Mutating a nanobody against a Hoeflea DUF3168 protein

The starting design is a nanobody that sits against a helical stretch of a DUF3168 domain-containing protein from Hoeflea sp., with its loops reaching onto neighbouring strands and loops. Nothing here has been measured: every structure and every outcome is a prediction. Residues are numbered sequentially along each chain, without an antibody numbering scheme.

Target sequence: MEALPIVRTILLAAAGVTAKRTGGVHLNVATQGDALPNVVLMSVGGGEGLSHEGADGLLHDRVRIWARARTAKEADQLGIAIDKALHGYSGIVSGATVQLVEKVLTTSDHDDKAEVQRSIIDVRIHWRRAP

Starting nanobody: QVQLQESGGGLVQPGGSLRLSCAASGFISSIDAVRWYRQAPGEEREFVAFILWDGSFTNYADSVKGRFTISRDNGKNTLYLQMNSLKPEDTAVYFCVAYDYYNRESWGQGTQVTVSS

In silico complex, binder last:
Amino acid sequence: MEALPIVRTILLAAAGVTAKRTGGVHLNVATQGDALPNVVLMSVGGGEGLSHEGADGLLHDRVRIWARARTAKEADQLGIAIDKALHGYSGIVSGATVQLVEKVLTTSDHDDKAEVQRSIIDVRIHWRRAP
Amino acid sequence: QVQLQESGGGLVQPGGSLRLSCAASGFISSIDAVRWYRQAPGEEREFVAFILWDGSFTNYADSVKGRFTISRDNGKNTLYLQMNSLKPEDTAVYFCVAYDYYNRESWGQGTQVTVSS
Repeated sequence: MEALPIVRTILLAAAGVTAKRTGGVHLNVATQGDALPNVVLMSVGGGEGLSHEGADGLLHDRVRIWARARTAKEADQLGIAIDKALHGYSGIVSGATVQLVEKVLTTSDHDDKAEVQRSIIDVRIHWRRAP
Repeated sequence: QVQLQESGGGLVQPGGSLRLSCAASGFISSIDAVRWYRQAPGEEREFVAFILWDGSFTNYADSVKGRFTISRDNGKNTLYLQMNSLKPEDTAVYFCVAYDYYNRESWGQGTQVTVSS
């Protein structure tokens, strides 16, 4: 899905997000052994990765961001930094025009199997492909 | 592993310009992004500029927007920081830092920039 690399670029460039993570910003799955805190991005709506395009060529995608950490406090701090980087964002990203990124959902949980705390942020990104 | 070497620092008068270089060698195929940081004596390290290794995205700290430009030549392993309209507050040691996909860091040794009358 083309929206995931755009969101990843915004997060990589955000100094506040970099300050709150030790590991990478990953698409779809957390890499084995990657340091915490880290970030995982996914499309919401299944495995097809399709963008929803309006009549005017504006694309609309929902992206889930998992701020993963050893403690709930660290996951929350990383999630706040992610929210600050994304909510209200507009600009040109690698040639694509991002009209707006808006927060849709914020929640948190614990992954008992991985023993990881998570802050979960969903955003909607409204964008156009590079010309 | 990746090795980084900064160069191009020096003494310059206010209003002047300098061009810093960051030469990357070693396992450069692992590089995802590069940042410039600076650090003045007694202060914390400050973000200056960001570039994706493929050159497709850059951004800057507010304090340097419009004055500094980060760039990379296609296919070359050297990044540049063009610094214009230099001010005394730009005085610092400047570091380039390479990040791989897992956020592992490779730091240069730094180059001194001094802006003084």

In CDR1, Asp32 forms a salt bridge with the target's Arg8, while Arg35 hydrogen bonds to its Thr18 and Leu12 backbone. In CDR2, Phe50, Leu52 and Phe57 cover target residues Thr9, Leu12, Ala13 and Val93, flanked by hydrogen bonds from Ser56 and Asn59. CDR3 meets the target from Thr22 to Asp34, and at Arg8. Each variant is built on the working design, the best so far, and compared with it.

The first variant is N103E, and predicted affinity falls sharply. Asn103 in CDR3 hydrogen bonds to the target's Thr22 backbone; glutamate gives that up for a salt bridge with Arg21. Meanwhile the binder's Arg35 loses hold of target Thr18, so the new charge pair may come at the expense of the surrounding fit.

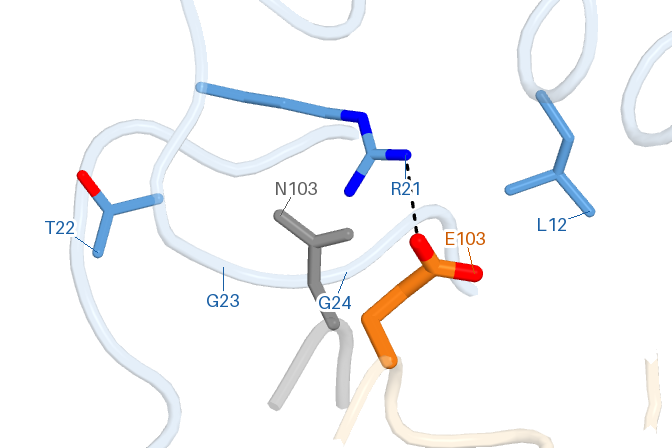
N103E near target Arg21 and Thr22, with the old side chain gray, the new one orange and target residues blue. In every panel, a dashed line is a polar contact in that particular model; a bond that most other predictions lack is treated as absent in the text.

With Y102H, also in CDR3, predicted binding is improved. Tyrosine lies against the target's His26, Thr31 and Asp34, whereas histidine concentrates on Asp34 and hydrogen bonds to it. A smaller ring that donates a hydrogen bond plausibly suits this acidic spot. His102 enters the working design.

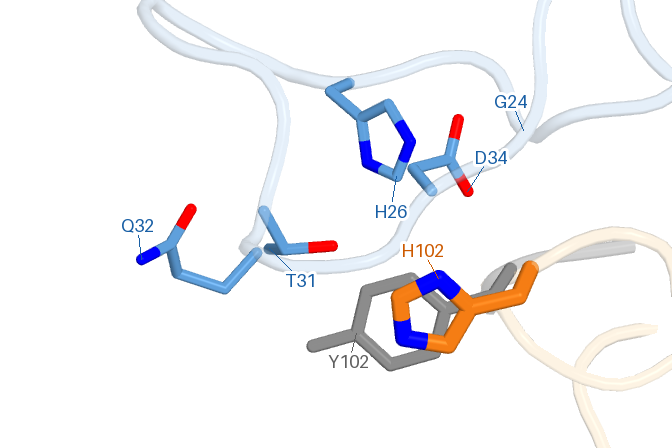
Y102H with target His26, Thr31 and Asp34.

F50Y makes the nanobody much less likely to bind, by the model, which cannot place it reliably. Phe50 rests on Leu12 and Ala13 of the target helix. Tyrosine adds only a hydroxyl, which this greasy patch probably has neither room nor a partner for.

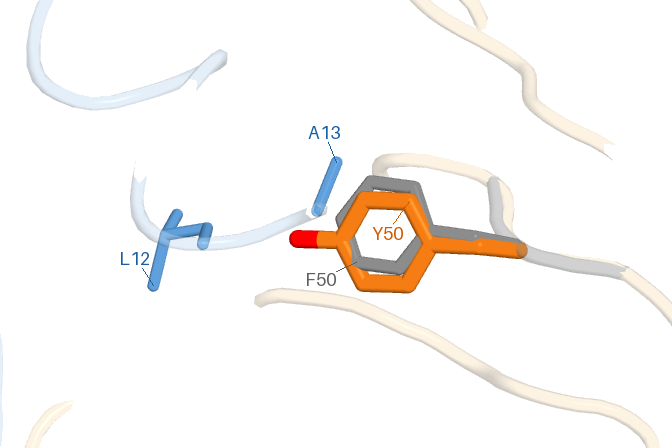
F50Y laid onto the earlier pose, beside target Leu12 and Ala13.

Pairing F50I with F57M greatly reduces predicted binding and leaves the pose uncertain. Phe57 normally spans the target's Thr9, Ala13 and Val93. Both replacements are hydrophobic, so the flat shape of one or both rings may matter.

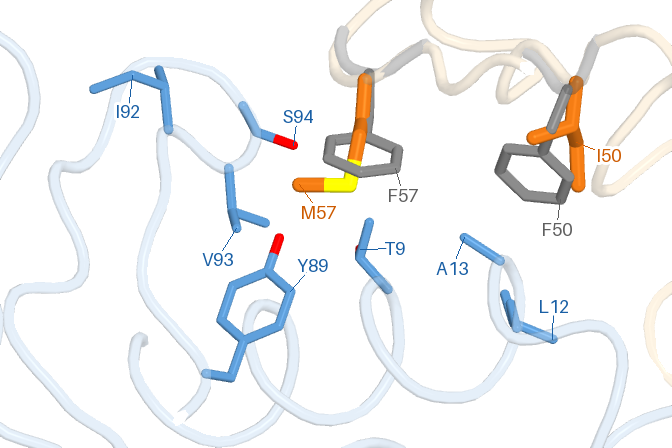
F50I and F57M laid onto the earlier pose, near target Thr9, Leu12, Ala13 and Val93.

Next come F50I and N103D, and predicted affinity drops steeply, with no dependable pose. The ring over target Leu12 is gone, and aspartate lacks the amide donor that asparagine can offer the Thr22 backbone. Either could be responsible.

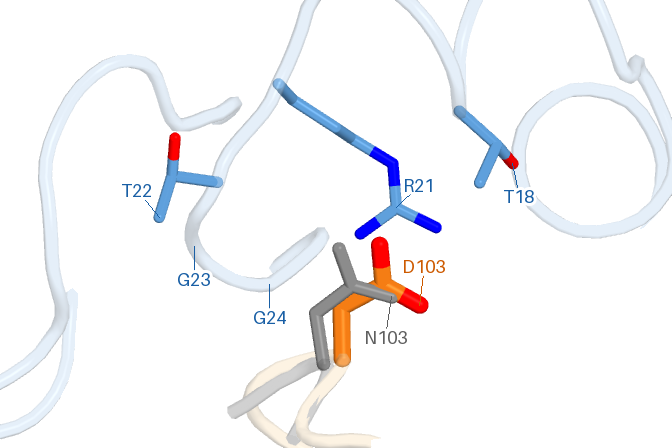
N103D laid onto the earlier pose, near target Arg21, Thr22 and Gly23.

R35M with H102S raises predicted affinity. Arginine's hydrogen bonds disappear, methionine only grazes target Leu12 and Arg21, and Ser102 gives up the bond to Asp34. However, the nanobody shifts, bringing framework Tyr37 onto the target's Thr18 and framework Phe47 onto Ala13 and Ala15. Removing a long, charged side chain may let this face settle against the helix, though neither mutation is tested alone. Both are carried forward.

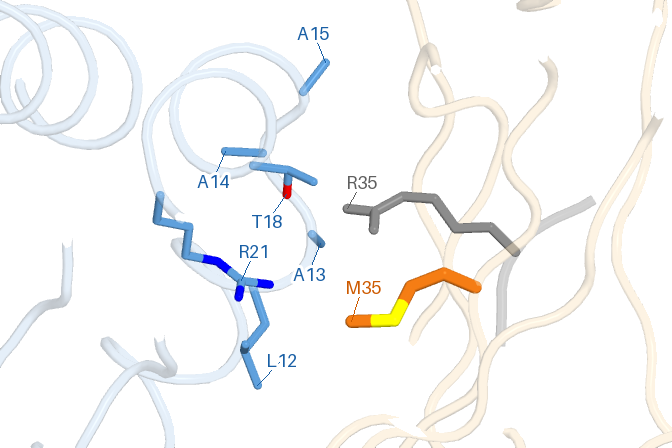
R35M with target Leu12, Thr18 and Arg21.

Combining A33Y and S102H strongly reduces predicted binding. Ala33 in CDR1 has no lasting contact; tyrosine reaches target Leu12 and Arg21, and His102 regains Asp34. But the pose moves again, and the binder's Tyr37, Phe47 and Tyr99 lose contacts with the helix. The added bulk may prop the surfaces apart.

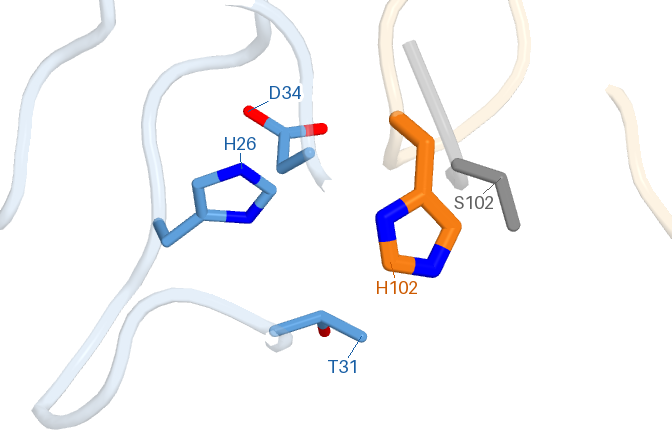
S102H with target His26, Thr31 and Asp34, the old binder laid onto the new pose.

After D32E and S56G, the design is more likely to bind, by the model. Glu32 keeps the salt bridge to target Arg8, with a longer reach. Ser56 hydrogen bonds to and touches target Ser94, while glycine pairs with it backbone to backbone. These modest changes don't reveal which mutation helps. Both join the working design.

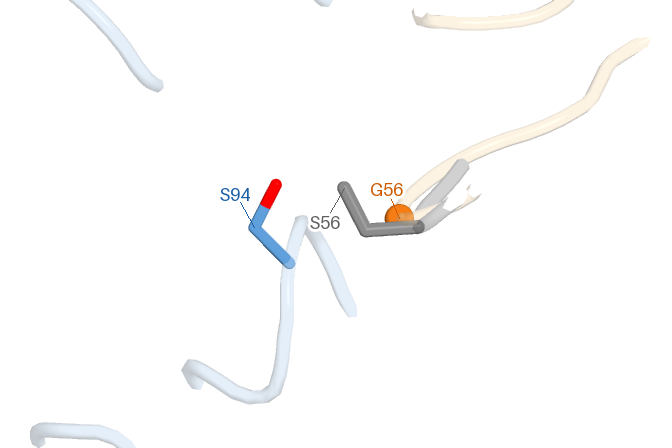
S56G beside target Ser94.

Predicted affinity falls a long way with Y99F and D100L in CDR3. Tyr99 touches the target's Leu12 and Gly24 and hydrogen bonds to the Val25 backbone; phenylalanine keeps only Leu12. Leucine loses Asp100's faint contact with Arg8, and the salt bridge from binder Glu105 to target Arg21 also goes. The missing hydroxyl is a plausible cause, but is not isolated.

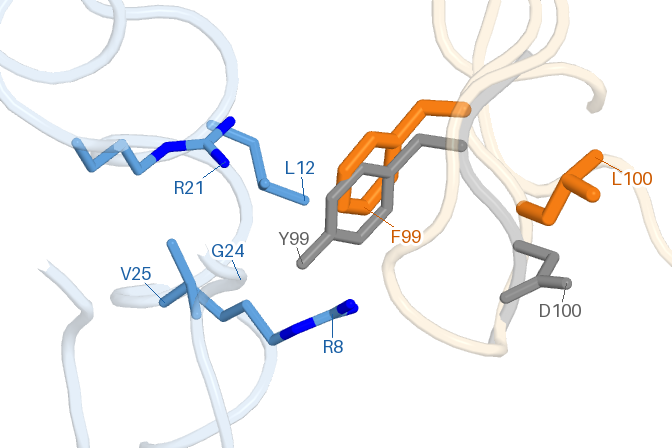
Y99F and D100L with target Arg8, Leu12, Gly24 and Val25.

L52K plus F57H leaves the nanobody far less likely to bind, by the model, and without a settled position. Leu52 and Phe57 both cover target Thr9. A charge and a polar ring are probably costly to bury on this largely nonpolar surface.

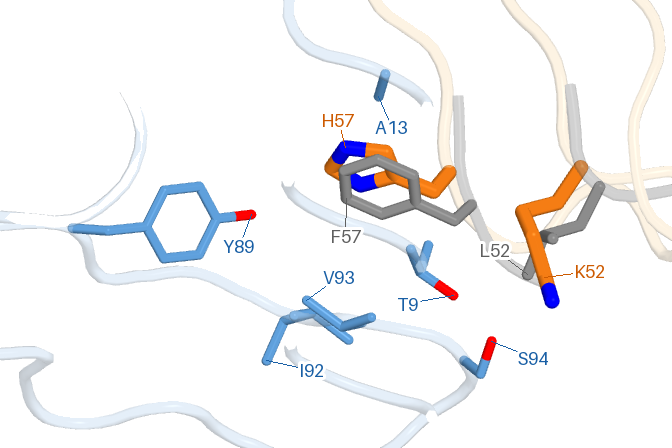
L52K and F57H near target Thr9, Ala13 and Val93.

For G56Q with N103Q, predicted binding is heavily reduced. Gln56 preserves the backbone bond to target Ser94. Asn103, by now hydrogen bonded to target Arg8 and His26, becomes a glutamine that keeps His26 but trades Arg8 for the Val25 backbone. The binder's Tyr37 and Phe47 lose helix contacts, suggesting that longer side chains disturb the seating.

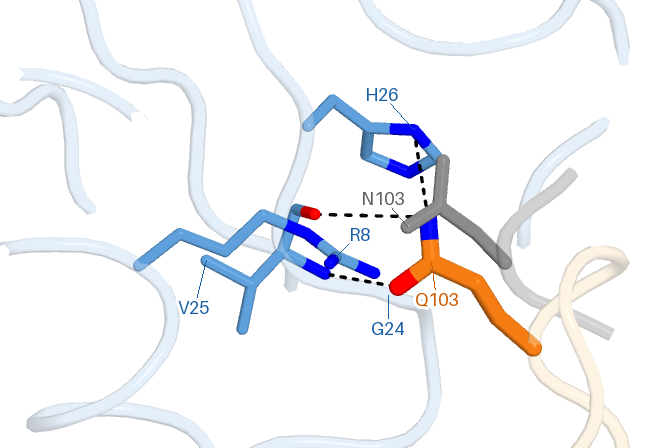
N103Q with target Arg8, Gly24, Val25 and His26.

F50G and Y101W together bring a large fall in predicted affinity, and no trustworthy pose emerges. Glycine strips away the ring covering target Thr9, Leu12 and Ala13. Tyr101 only brushes Arg8, so the cavity at position 50 seems the likelier culprit.

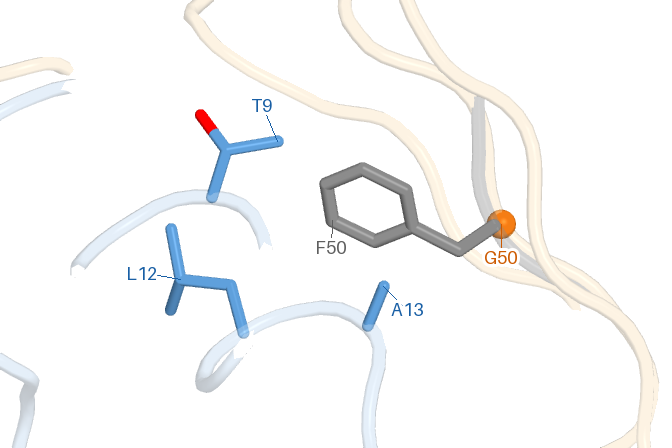
F50G laid onto the earlier pose, near target Thr9, Leu12 and Ala13.

With G56S and D100E, predicted binding is essentially unchanged. Serine restores its earlier contacts with target Ser94, and Glu100 skims Arg8 as aspartate does. Either small residue appears acceptable at position 56, and the working design keeps Gly56 and Asp100.

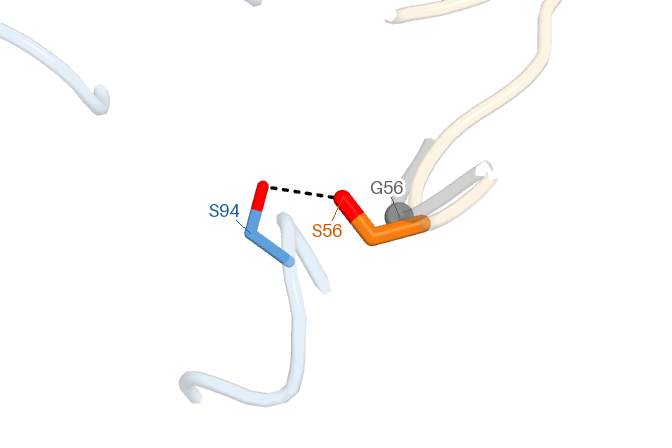
G56S beside target Ser94.

G56T with N59L sharply lowers predicted affinity, and the model cannot settle on a pose. Leucine cannot reproduce Asn59's hydrogen bond to the target's Ala13 backbone, and branched threonine may fit poorly where glycine meets Ser94.

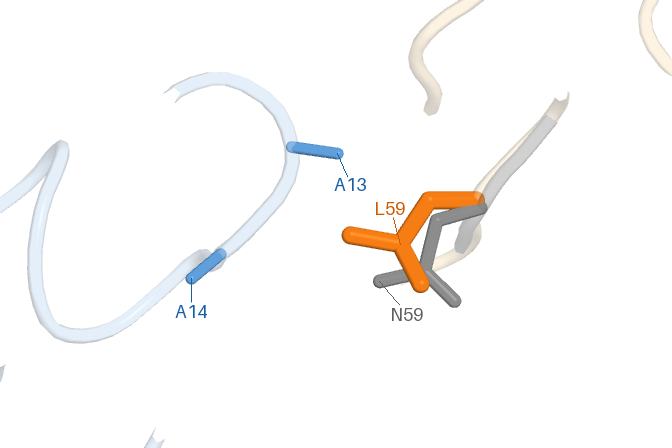
N59L laid onto the earlier pose, beside target Ala13 and Ala14.

The variant carrying F57I and Y99F is much less likely to bind, by the model, and its placement is unclear. Isoleucine may not span the gap from the target helix to Val93, while Phe99 lacks the hydroxyl to bond with Val25.

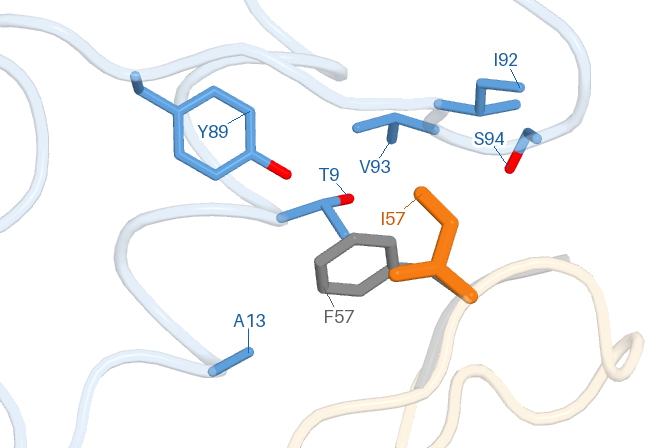
F57I laid onto the earlier pose, near target Thr9, Ala13 and Val93.

Under F57D and Y99M, predicted binding is greatly reduced, again without a reliable pose. Aspartate would put a charge against target Ala13 and Val93, and methionine offers neither a ring for Leu12 nor a hydroxyl for Val25.

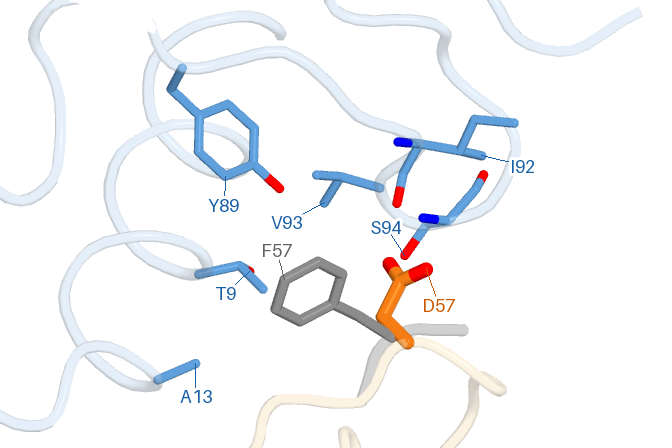
F57D laid onto the earlier pose, near target Thr9, Ala13 and Val93.

L52F with Y99M also sends predicted affinity far down, leaving the binding position unresolved. Phenylalanine may crowd target Thr9, where leucine fits, and Tyr99's contacts with Leu12, Gly24 and Val25 are again at stake. The two effects cannot be separated.

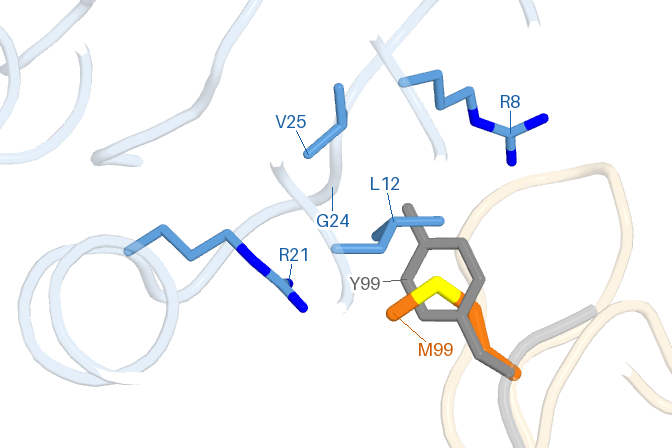
Y99M laid onto the earlier pose, near target Leu12, Gly24 and Val25.

The best design overall carries D32E, R35M, S56G and Y102S, the last by way of histidine. Its predicted binding is greatly improved over the start, and its interface is modelled with confidence.

Final nanobody: QVQLQESGGGLVQPGGSLRLSCAASGFISSIEAVMWYRQAPGEEREFVAFILWDGGFTNYADSVKGRFTISRDNGKNTLYLQMNSLKPEDTAVYFCVAYDYSNRESWGQGTQVTVSS

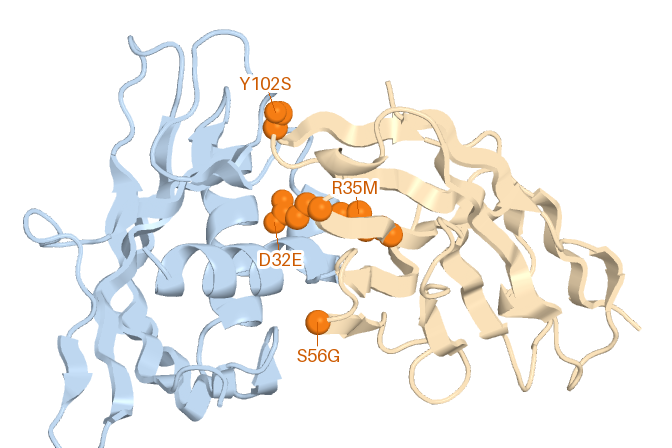
The final complex, with the target pale blue, the binder pale orange and side chains that differ from the start as orange spheres.

The predictions favor a binder that covers the target's Thr9, Leu12, Ala13 and Val93 with phenylalanines at 50 and 57 and leucine at 52, while framework Tyr37 and Phe47 rest on Thr18, Ala13 and Ala15. Around that core they favor Glu32 and Glu105 facing target Arg8 and Arg21, Asn59 and Tyr99 bonding to the Ala13 and Val25 backbones, and Asn103 reaching Arg8 and His26. Glycine or serine suits position 56, and the best design pairs an uncharged Met35 with a small Ser102.

They argue against a hydroxyl on the ring at 50 and against glutamate at 103. On the weaker evidence of paired mutations, they also disfavor polar residues in the hydrophobic core, bulk at 33, and replacing Phe57, Asn59 or Tyr99. A new hydrogen bond or salt bridge appears to be a poor trade when it loosens the nanobody's fit against the helix.